# Nanobody substitutions against SarZ

The target was the HTH-type transcriptional regulator SarZ from Pseudomonadota: MGELFSRRIAPYGVTLPMYRVMAVLMEFPGKSLGELCSMTTVELSTLSRLIGTMENKGLVSRRRQENNARTVEIYLTDEGQTMLAELMPIAKHYEDVATGGMSAAQIKALKKTLSEIFVRLDAIEEEMSEPQQD

The starting nanobody, numbered sequentially along its chain, was: QVQLQESGGGLVQAGGSLRLSCAASGTIFRIQYSGWYRQAPGKERELVAGINGVGSTSYADSVKGRFTISRDNAKNTVYLQMNSLKPEDTAVYYCAVDVSTGENYYELDEYWGQGTQVTVSS

Backbone model:
Amino acid sequence: MGELFSRRIAPYGVTLPMYRVMAVLMEFPGKSLGELCSMTTVELSTLSRLIGTMENKGLVSRRRQENNARTVEIYLTDEGQTMLAELMPIAKHYEDVATGGMSAAQIKALKKTLSEIFVRLDAIEEEMSEPQQD
Amino acid sequence: QVQLQESGGGLVQAGGSLRLSCAASGTIFRIQYSGWYRQAPGKERELVAGINGVGSTSYADSVKGRFTISRDNAKNTVYLQMNSLKPEDTAVYYCAVDVSTGENYYELDEYWGQGTQVTVSS
């Protein structure tokens, strides 16, 4: 599912991680890199590079507070909001196809269950992880 | 590898026109985004115009109605038509492109040109 969406939006110059950042910033504008890192579960250095690329495309802007050199807030630009508005119907279409035949209540329950699983897995940061056998 | 060759810069009188070109060469890739940027002395680099793979364009407010970005996919070339030039448009202009690898749509590779000087005299 993510591969299909990624392929569909690539001609817009947008990757799936970029789309996710835009969606978060639409809901919660003015977030720092640290806050975005927590909300997206993307490693800080990777997120910083991603934000730089998005800024170069005019999709986001950075605002640095002079009296706090570590506080850089990230906002969607008007162009970023316009881009997200074009991409969201595409995302909704894929979601609708994937959940076809499910009631709104079933979809809500599924989303809640997946969110709970994700939170529980995140809380187990010291859970033993076996190396991939190659 | 992708190399970018910018051309079309120079000296022009206010009110005049210039057309910048940025030709991409190297192995054949799909270009998903192209942008023109400029940097005047003592200022930060700013996006001037961008065009993506579906043909959508964006422009800085300061150039709307005067500048037009376009592309020729057959030549892997992006253009910036600059009309009604003002002394404030004086800057080094840079081209940048984002390219997909074709099998990995989660990443875009970014390439930059070396820049071309545009000087607008009054």
């Amino acid at each position: 599912m993510g591969e299909l969406f990624s392929r569909r939006i690539a001609p817009y110059g947008v990757t799936l991680p970029m789309y996710r950042v835009m969606a978060v910033l639409m809901e919660f504008p003015g977030k720092s890199l640290g806050e975005l890192c927590s909300m997206t579960t993307v490693e800080l250095s990777t997120l910083s590079r991603l934000i730089g690329t998005m800024e170069n495309k005019g999709l986001v802007s950075r605002r640095r507070q002079e009296n706090n050199a570590r506080t850089v807030e990230i906002y969607l630009t008007d162009e970023g909001q316009t881009m997200l508005a074009e991409l969201m119907p595409i995302a909704k279409h894929y979601e609708d196809v994937a959940t076809g035949g499910m009631s709104a209540a079933q979809i809500k329950a599924l989303k809640k269950t997946l969110s709970e699983i994700f939170v529980r897995l995140d809380a187990i940061e010291e859970e033993m992880s076996e190396p991939q056998q190659d | 590898q992708v190399q970018l060759q910018e051309s079309g810069g120079g000296l022009v009188q206010a009110g005049g026109s210039l057309r910048l070109s940025c030709a991409a060469s190297g192995t054949i890739f799909r270009i998903q985004y192209s942008g023109w940027y400029r940097q005047a002395p003592g200022k930060e680099r700013e996006l001037v115009a961008g065009i993506n793979g579906v043909g959508s364009t964006s422009y800085a407010d300061s150039v709307k109605g005067r500048f037009t970005i376009s592309r020729d996919n057959a030549k892997n070339t992006v253009y910036l038509q600059m009309n009604s030039l003002k002394p404030e448009d004086t800057a080094v202009y840079y081209c940048a492109v984002d390219v997909s690898t074709g099998e990995n749509y989660y990443e875009l590779d970014e390439y930059w040109g070396q820049g071309t000087q545009v000087t607008v005299s009054s």

All structures were computed, and every verdict on binding came from scoring a predicted interface, not from measurement.

## Trial 1: N52M/V54M

N52M/V54M sent computed binding sharply down. Both CDR2 residues had rested against target Y12, and V54 also lay on target P11 and hydrogen-bonded to it, backbone to backbone. The variant could not be placed reliably, perhaps because long methionines crowded this close approach.

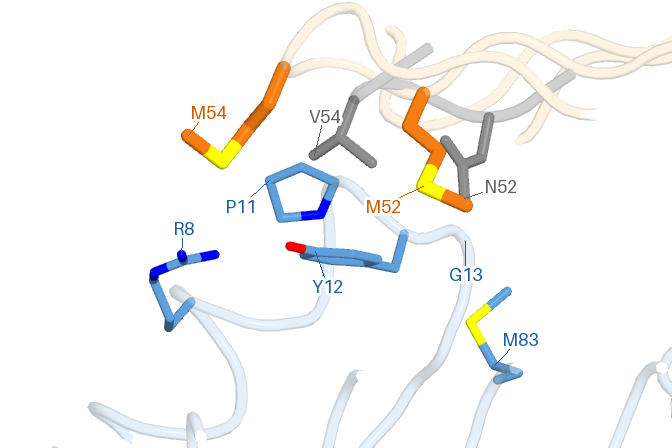
N52M/V54M near target P11 and Y12, with old side chains gray, new ones orange and target residues blue. Each close-up shows one of several predicted models, with close polar atoms joined by dashes; the text follows the consensus of the predictions, so the two can differ.

## Trial 2: Y33Q/G53V

Y33Q/G53V was a far poorer predicted binder, with no dependable pose. Y33 in CDR1 had packed against target K57, while G53 in CDR2 made a main-chain hydrogen bond to target P11. Either losing the ring or filling the space beside glycine could have been responsible.

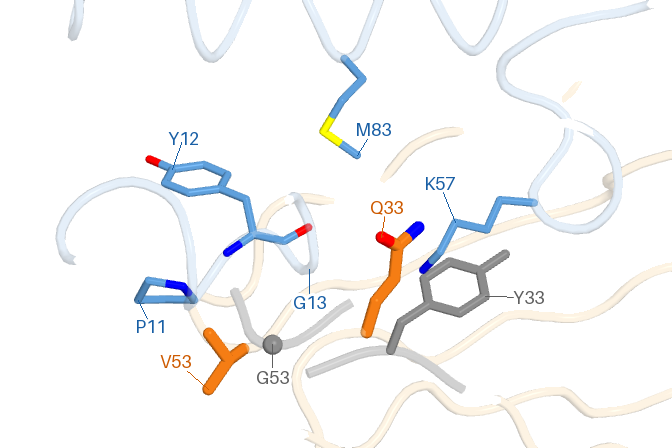
Y33Q/G53V beside target P11, Y12 and K57.

## Trial 3: Y33R/Y106H

Y33R/Y106H was predicted to be very damaging, and its placement was uncertain. Y106 in CDR3 had touched target S6 and L16 and hydrogen-bonded to the target E3 backbone. Arginine at 33 would have brought positive charge toward target K57, a plausible source of repulsion.

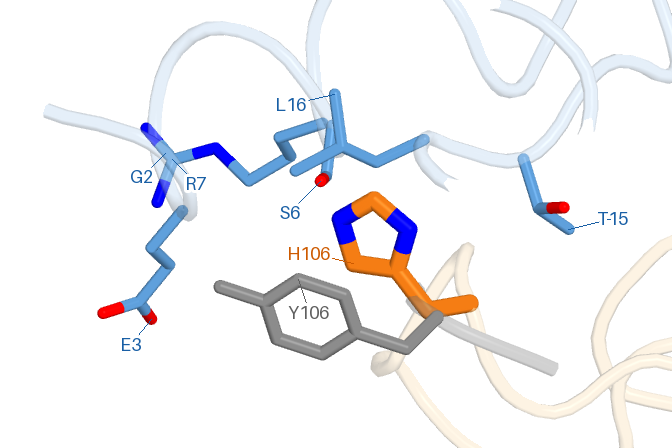
Y106H laid onto the earlier pose, near target E3, S6 and L16.

## Trial 4: Y106H/L108Y

With Y106H/L108Y, computed binding went down. H106 kept target L16 but traded the E3 hydrogen bond for one to S6. Farther along CDR3, L108 had covered target G13 and T15, whereas tyrosine retained only T15. Since Y106H still allowed a defined pose here, Y33R looked the more disruptive part of trial 3.

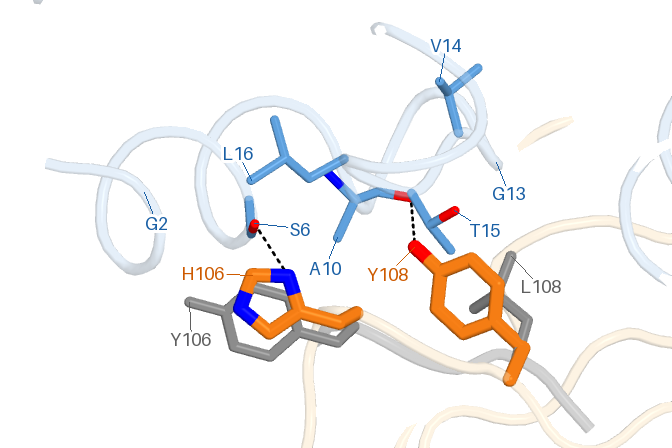
Y106H/L108Y around target S6, G13, T15 and L16.

## Trial 5: N52P/V54I

N52P/V54I was far inferior by the score, and no convincing complex emerged. Isoleucine only modestly enlarges valine, but proline constrains the backbone and may have distorted the stretch of CDR2 that met target P11 and Y12.

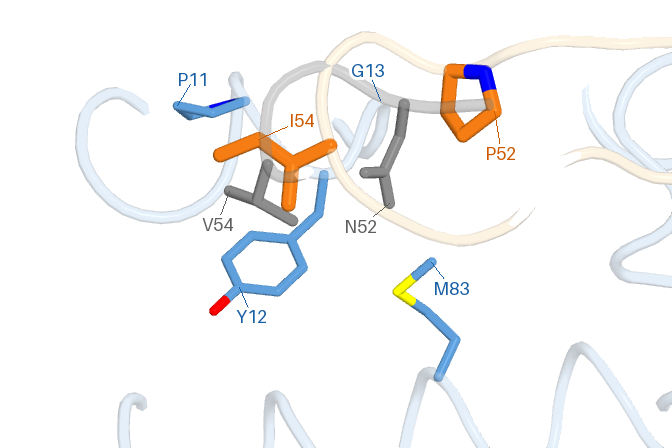
N52P/V54I next to target P11 and Y12.

## Trial 6: Q32N/S58N

Q32N/S58N was predicted to bind more tightly and became the working design. In CDR1, the shorter N32 kept target A10 and added P11, which binder R30 now also touched. On the CDR2 side, S58 had only grazed target E79; asparagine packed against it and hydrogen-bonded to the target K57 backbone. Either substitution could have supplied the gain.

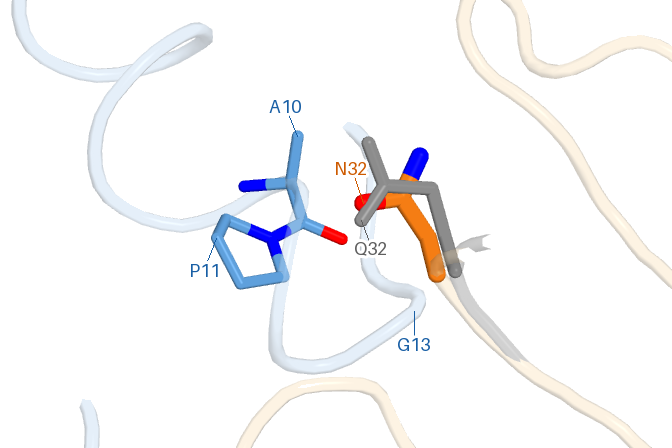
Q32N beside target A10, P11 and G13.

## Trial 7: Y33W/Y105N

Y33W/Y105N left computed binding essentially unchanged and was not retained. Tryptophan preserved the packing on target K57, consistent with a ring lying along lysine's aliphatic stem. N105 in CDR3 gave up tyrosine's contacts with target S6 and R7, and binder Y106 left target G2 and L16, at little apparent cost.

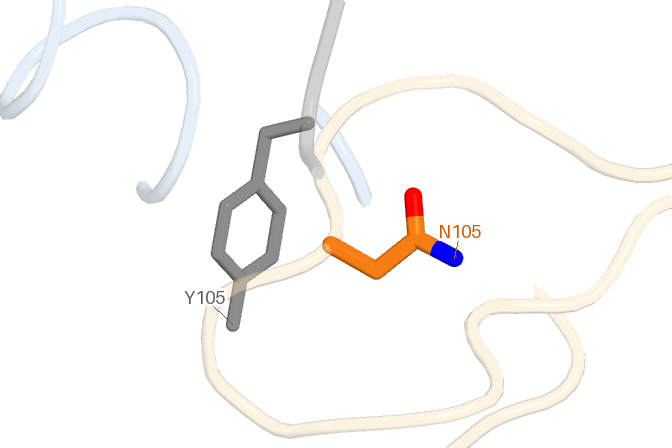
Y105N with the old binder laid onto the new pose and no target residue close enough to draw.

## Trial 8: N32W/Y106D

N32W/Y106D was a poorer predicted binder. W32 still met target A10 and P11, but binder R30 lost P11. D106 exchanged tyrosine's packing on target G2, S6 and L16 for a hydrogen bond to S6. The losses at the two sites could not be weighed separately.

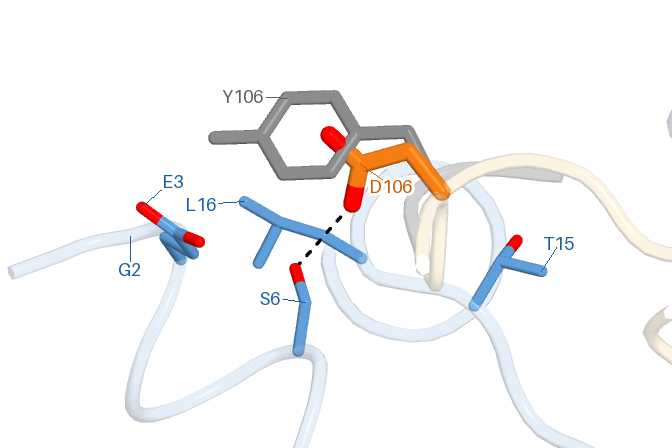
Y106D near target G2, S6 and L16.

## Trial 9: N52F/E110D

Computed binding went up with N52F/E110D, and both substitutions were carried forward. N52 had packed on target Y12 and hydrogen-bonded to its backbone. Phenylalanine instead reached target K57, L59 and M83, a largely nonpolar surface suited to its ring, while binder Y106 lost target L16. CDR3 position 110 made no lasting contact either way, so F52 offered the likelier explanation, although it was not tested alone.

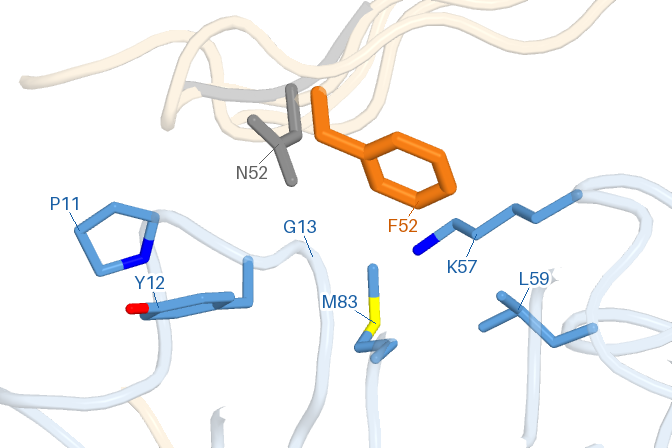
N52F among target Y12, K57, L59 and M83.

## Trial 10: Y33L/F52L

Y33L/F52L was predicted to bind much more weakly than the new working design and had no trustworthy pose. Both rings had touched target K57, with F52 extending to L59 and M83. Leucine preserved nonpolar character, so shape and reach may have mattered too.

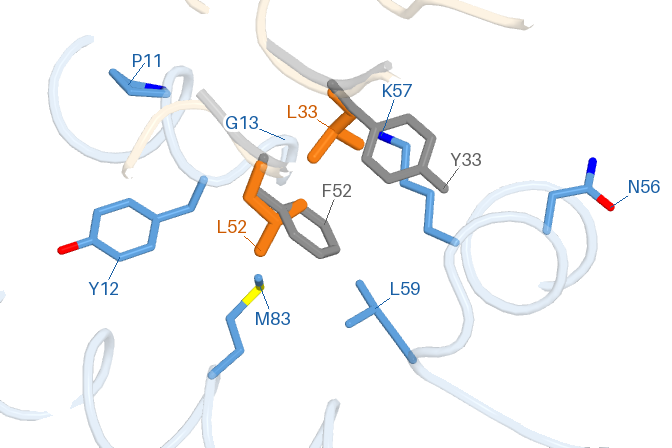
Y33L/F52L laid onto the earlier pose, by target K57, L59 and M83.

## Trial 11: Y106E/E107Q

Y106E/E107Q was predicted to be tolerated, without displacing the working design. Y106 had packed on target E3 and S6, whereas glutamate merely brushed G2, S6, T15 and L16. Position 107 skimmed target T15 before and after. In this background, the ring at 106 appeared dispensable.

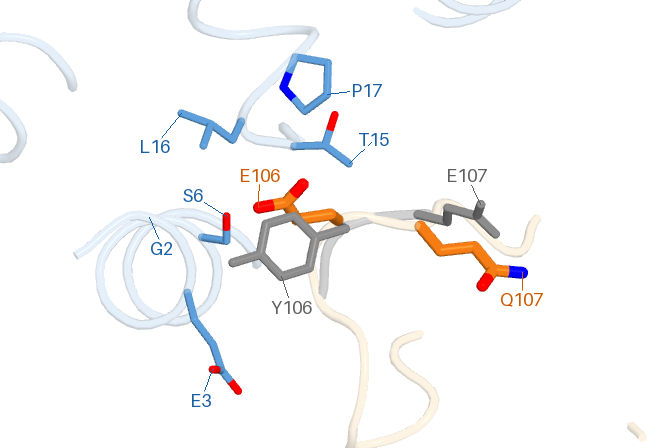
Y106E/E107Q near target E3, S6, T15 and L16.

## Trial 12: G53S/E107D

G53S/E107D was inferior by the score. S53 kept the main-chain bond to target P11 and added packing there, while D107 lost the faint touch on target T15. Binder F52 gained target Y12, and binder Y105 lost target R7. These small shifts did not clearly explain the decline.

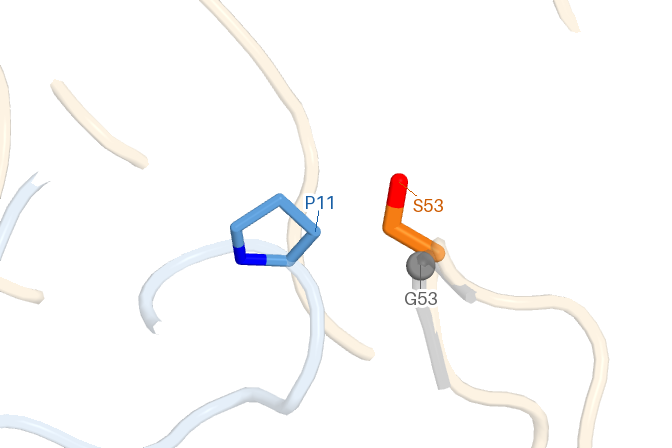
G53S against target P11.

## Trial 13: D98Y/Y105M

D98Y/Y105M drove computed binding far down and left the pose unresolved. D98 in CDR3 had formed a salt bridge with target K57, and Y105 had leaned on target R7. Because Y105 had been replaceable in trial 7, the missing carboxylate was the stronger suspect.

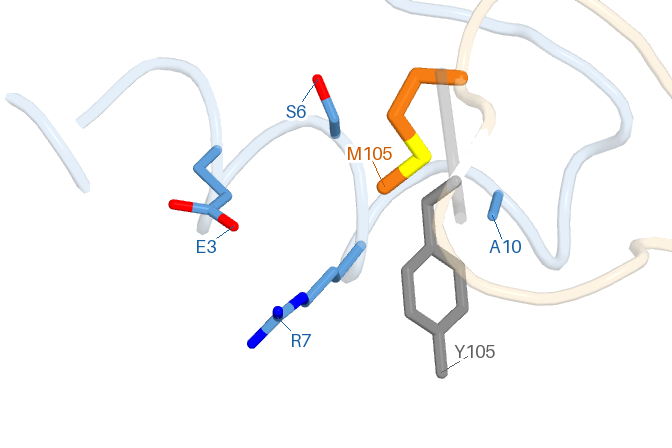
Y105M near target E3, S6 and R7.

## Trial 14: Y105A/L108R

Y105A/L108R was predicted to be advantageous and joined the working design. A105 gave up packing on target R7, but its backbone hydrogen-bonded to target E3. R108 left target G13 and T15 to pack on A10 and bond to the V14 backbone, despite the nearby positive charge of target K57.

The surrounding contacts changed too: binder N104 and the backbone of binder E103 formed hydrogen bonds to target R7, while binder Y106 released target E3 and S6. CDR3 seemed to have resettled around polar contacts, through either substitution or both.

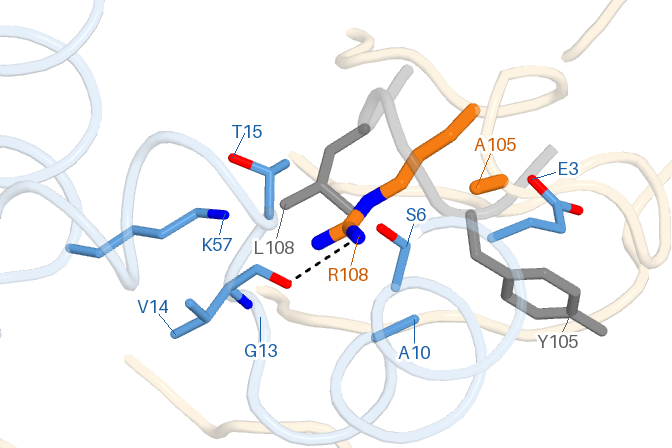
Y105A/L108R near target E3, A10, V14 and K57, with the old binder laid onto the new pose.

## Trial 15: F52Q/G53V

F52Q/G53V was a much poorer predicted binder. Glutamine touched target Y12 instead of L59 and M83. V53 packed on target P11, but both it and binder V54 lost their main-chain bonds there, suggesting that valine pushed the loop away. Hydrogen bonds from binder N58 and N104 also disappeared, and new packing by binder D98 and A105 did not compensate.

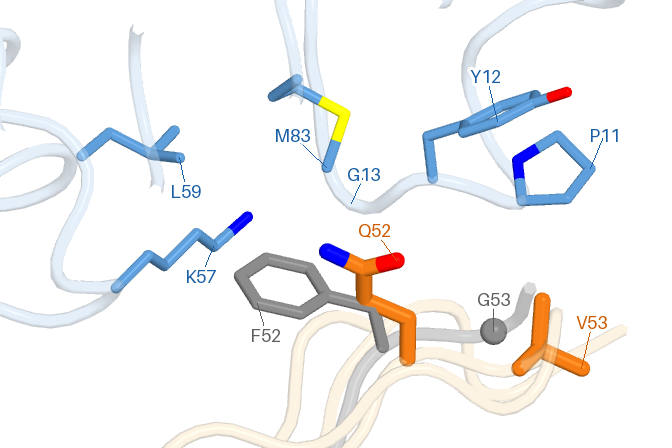
F52Q/G53V around target P11, Y12, L59 and M83.

## Trial 16: F52L/R108L

Computed binding fell steeply with F52L/R108L. L52 kept target M83 but exchanged L59 for Y12. L108 abandoned target A10 and V14 for R49 and T53, suggesting a displaced CDR3. Binder E103 and D109 gained salt bridges to target R7 and R49, respectively, yet binder N58 and A105 lost their hydrogen bonds.

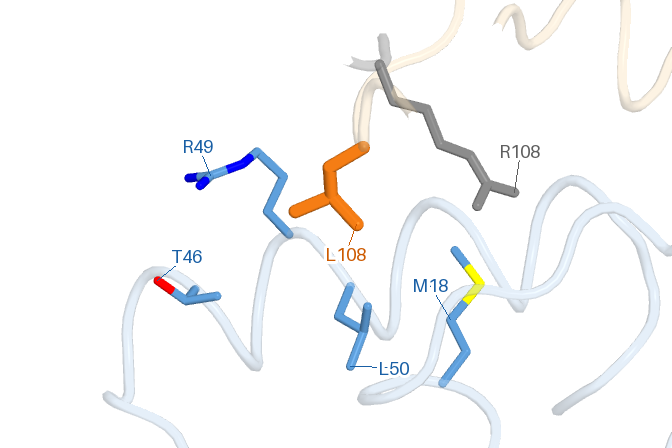
R108L near target T46, R49 and L50, with the old binder laid onto the new pose.

## Trial 17: N32F/D98N

N32F/D98N was predicted to be severely damaging, with no reliable placement. Phenylalanine added bulk where N32 had touched target A10. N98 kept aspartate's size but could not form the salt bridge to target K57, which again pointed to that charge without isolating it.

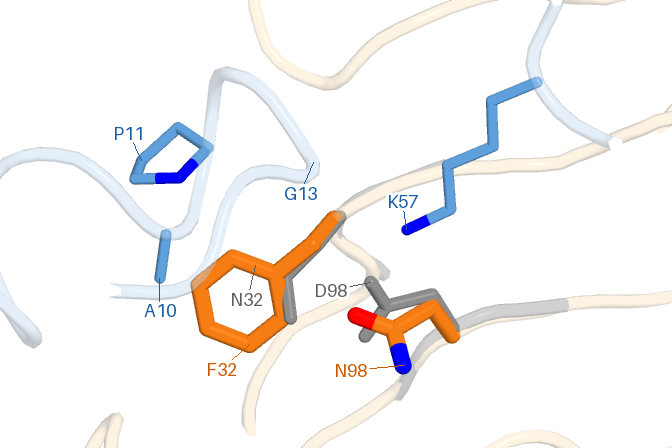
N32F/D98N laid onto the earlier pose, near target A10 and K57.

## Trial 18: Y33H/F52S

Y33H/F52S was predicted to bind more weakly. Histidine maintained the packing on target K57, which binder D98 also gained, but the small serine met target Y12 instead of L59 and M83. Binder N58 and N104 lost their hydrogen bonds. The vacated nonpolar patch plausibly contributed.

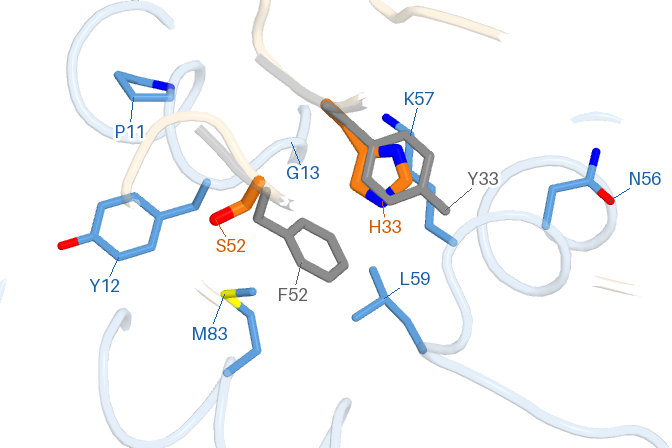
Y33H/F52S among target Y12, K57, L59 and M83.

## What the predictions favored on SarZ

The best design came from trial 14 and carried Q32N/N52F/S58N/Y105A/L108R/E110D. It had a confidently modelled interface and was a far better predicted binder than the start.

Its sequence was: QVQLQESGGGLVQAGGSLRLSCAASGTIFRINYSGWYRQAPGKERELVAGIFGVGSTNYADSVKGRFTISRDNAKNTVYLQMNSLKPEDTAVYYCAVDVSTGENAYERDDYWGQGTQVTVSS

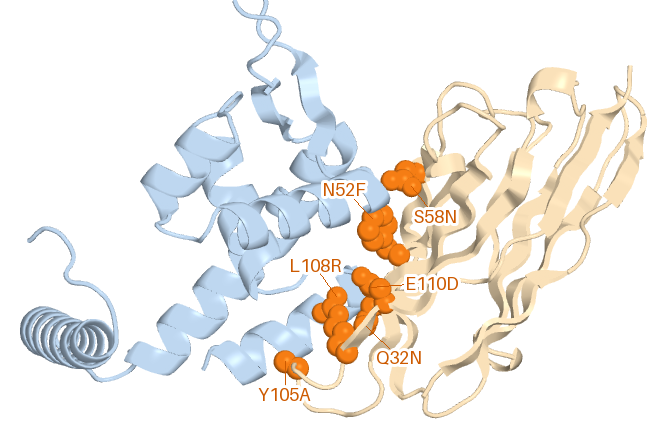
The final complex, with the target pale blue, the binder pale orange and side chains differing from the start as orange spheres.

Substitutions came in pairs, so individual preferences remained inferences. Around target K57, the predictions favored an aromatic residue at binder position 33, aspartate at 98 for the salt bridge, and asparagine at 58 to bond to the backbone. Framework Y37, never varied, held neighboring target N56.

In CDR2, they favored phenylalanine at 52 against target L59 and M83, with G53 and V54 preserving the main-chain bonds to target P11. Binder R30 and a compact N32 covered target P11 and A10. In CDR3, the favored arrangement paired a small residue at 105 with arginine at 108, accompanied by hydrogen bonds to target E3, R7 and V14. The tyrosines at 105 and 106 appeared replaceable.

The changes to avoid, judging from variants with lower computed binding, were removing the charge at 98, losing the ring at 33 or 52, enlarging 53 or 54, and placing a bulky aromatic at 32.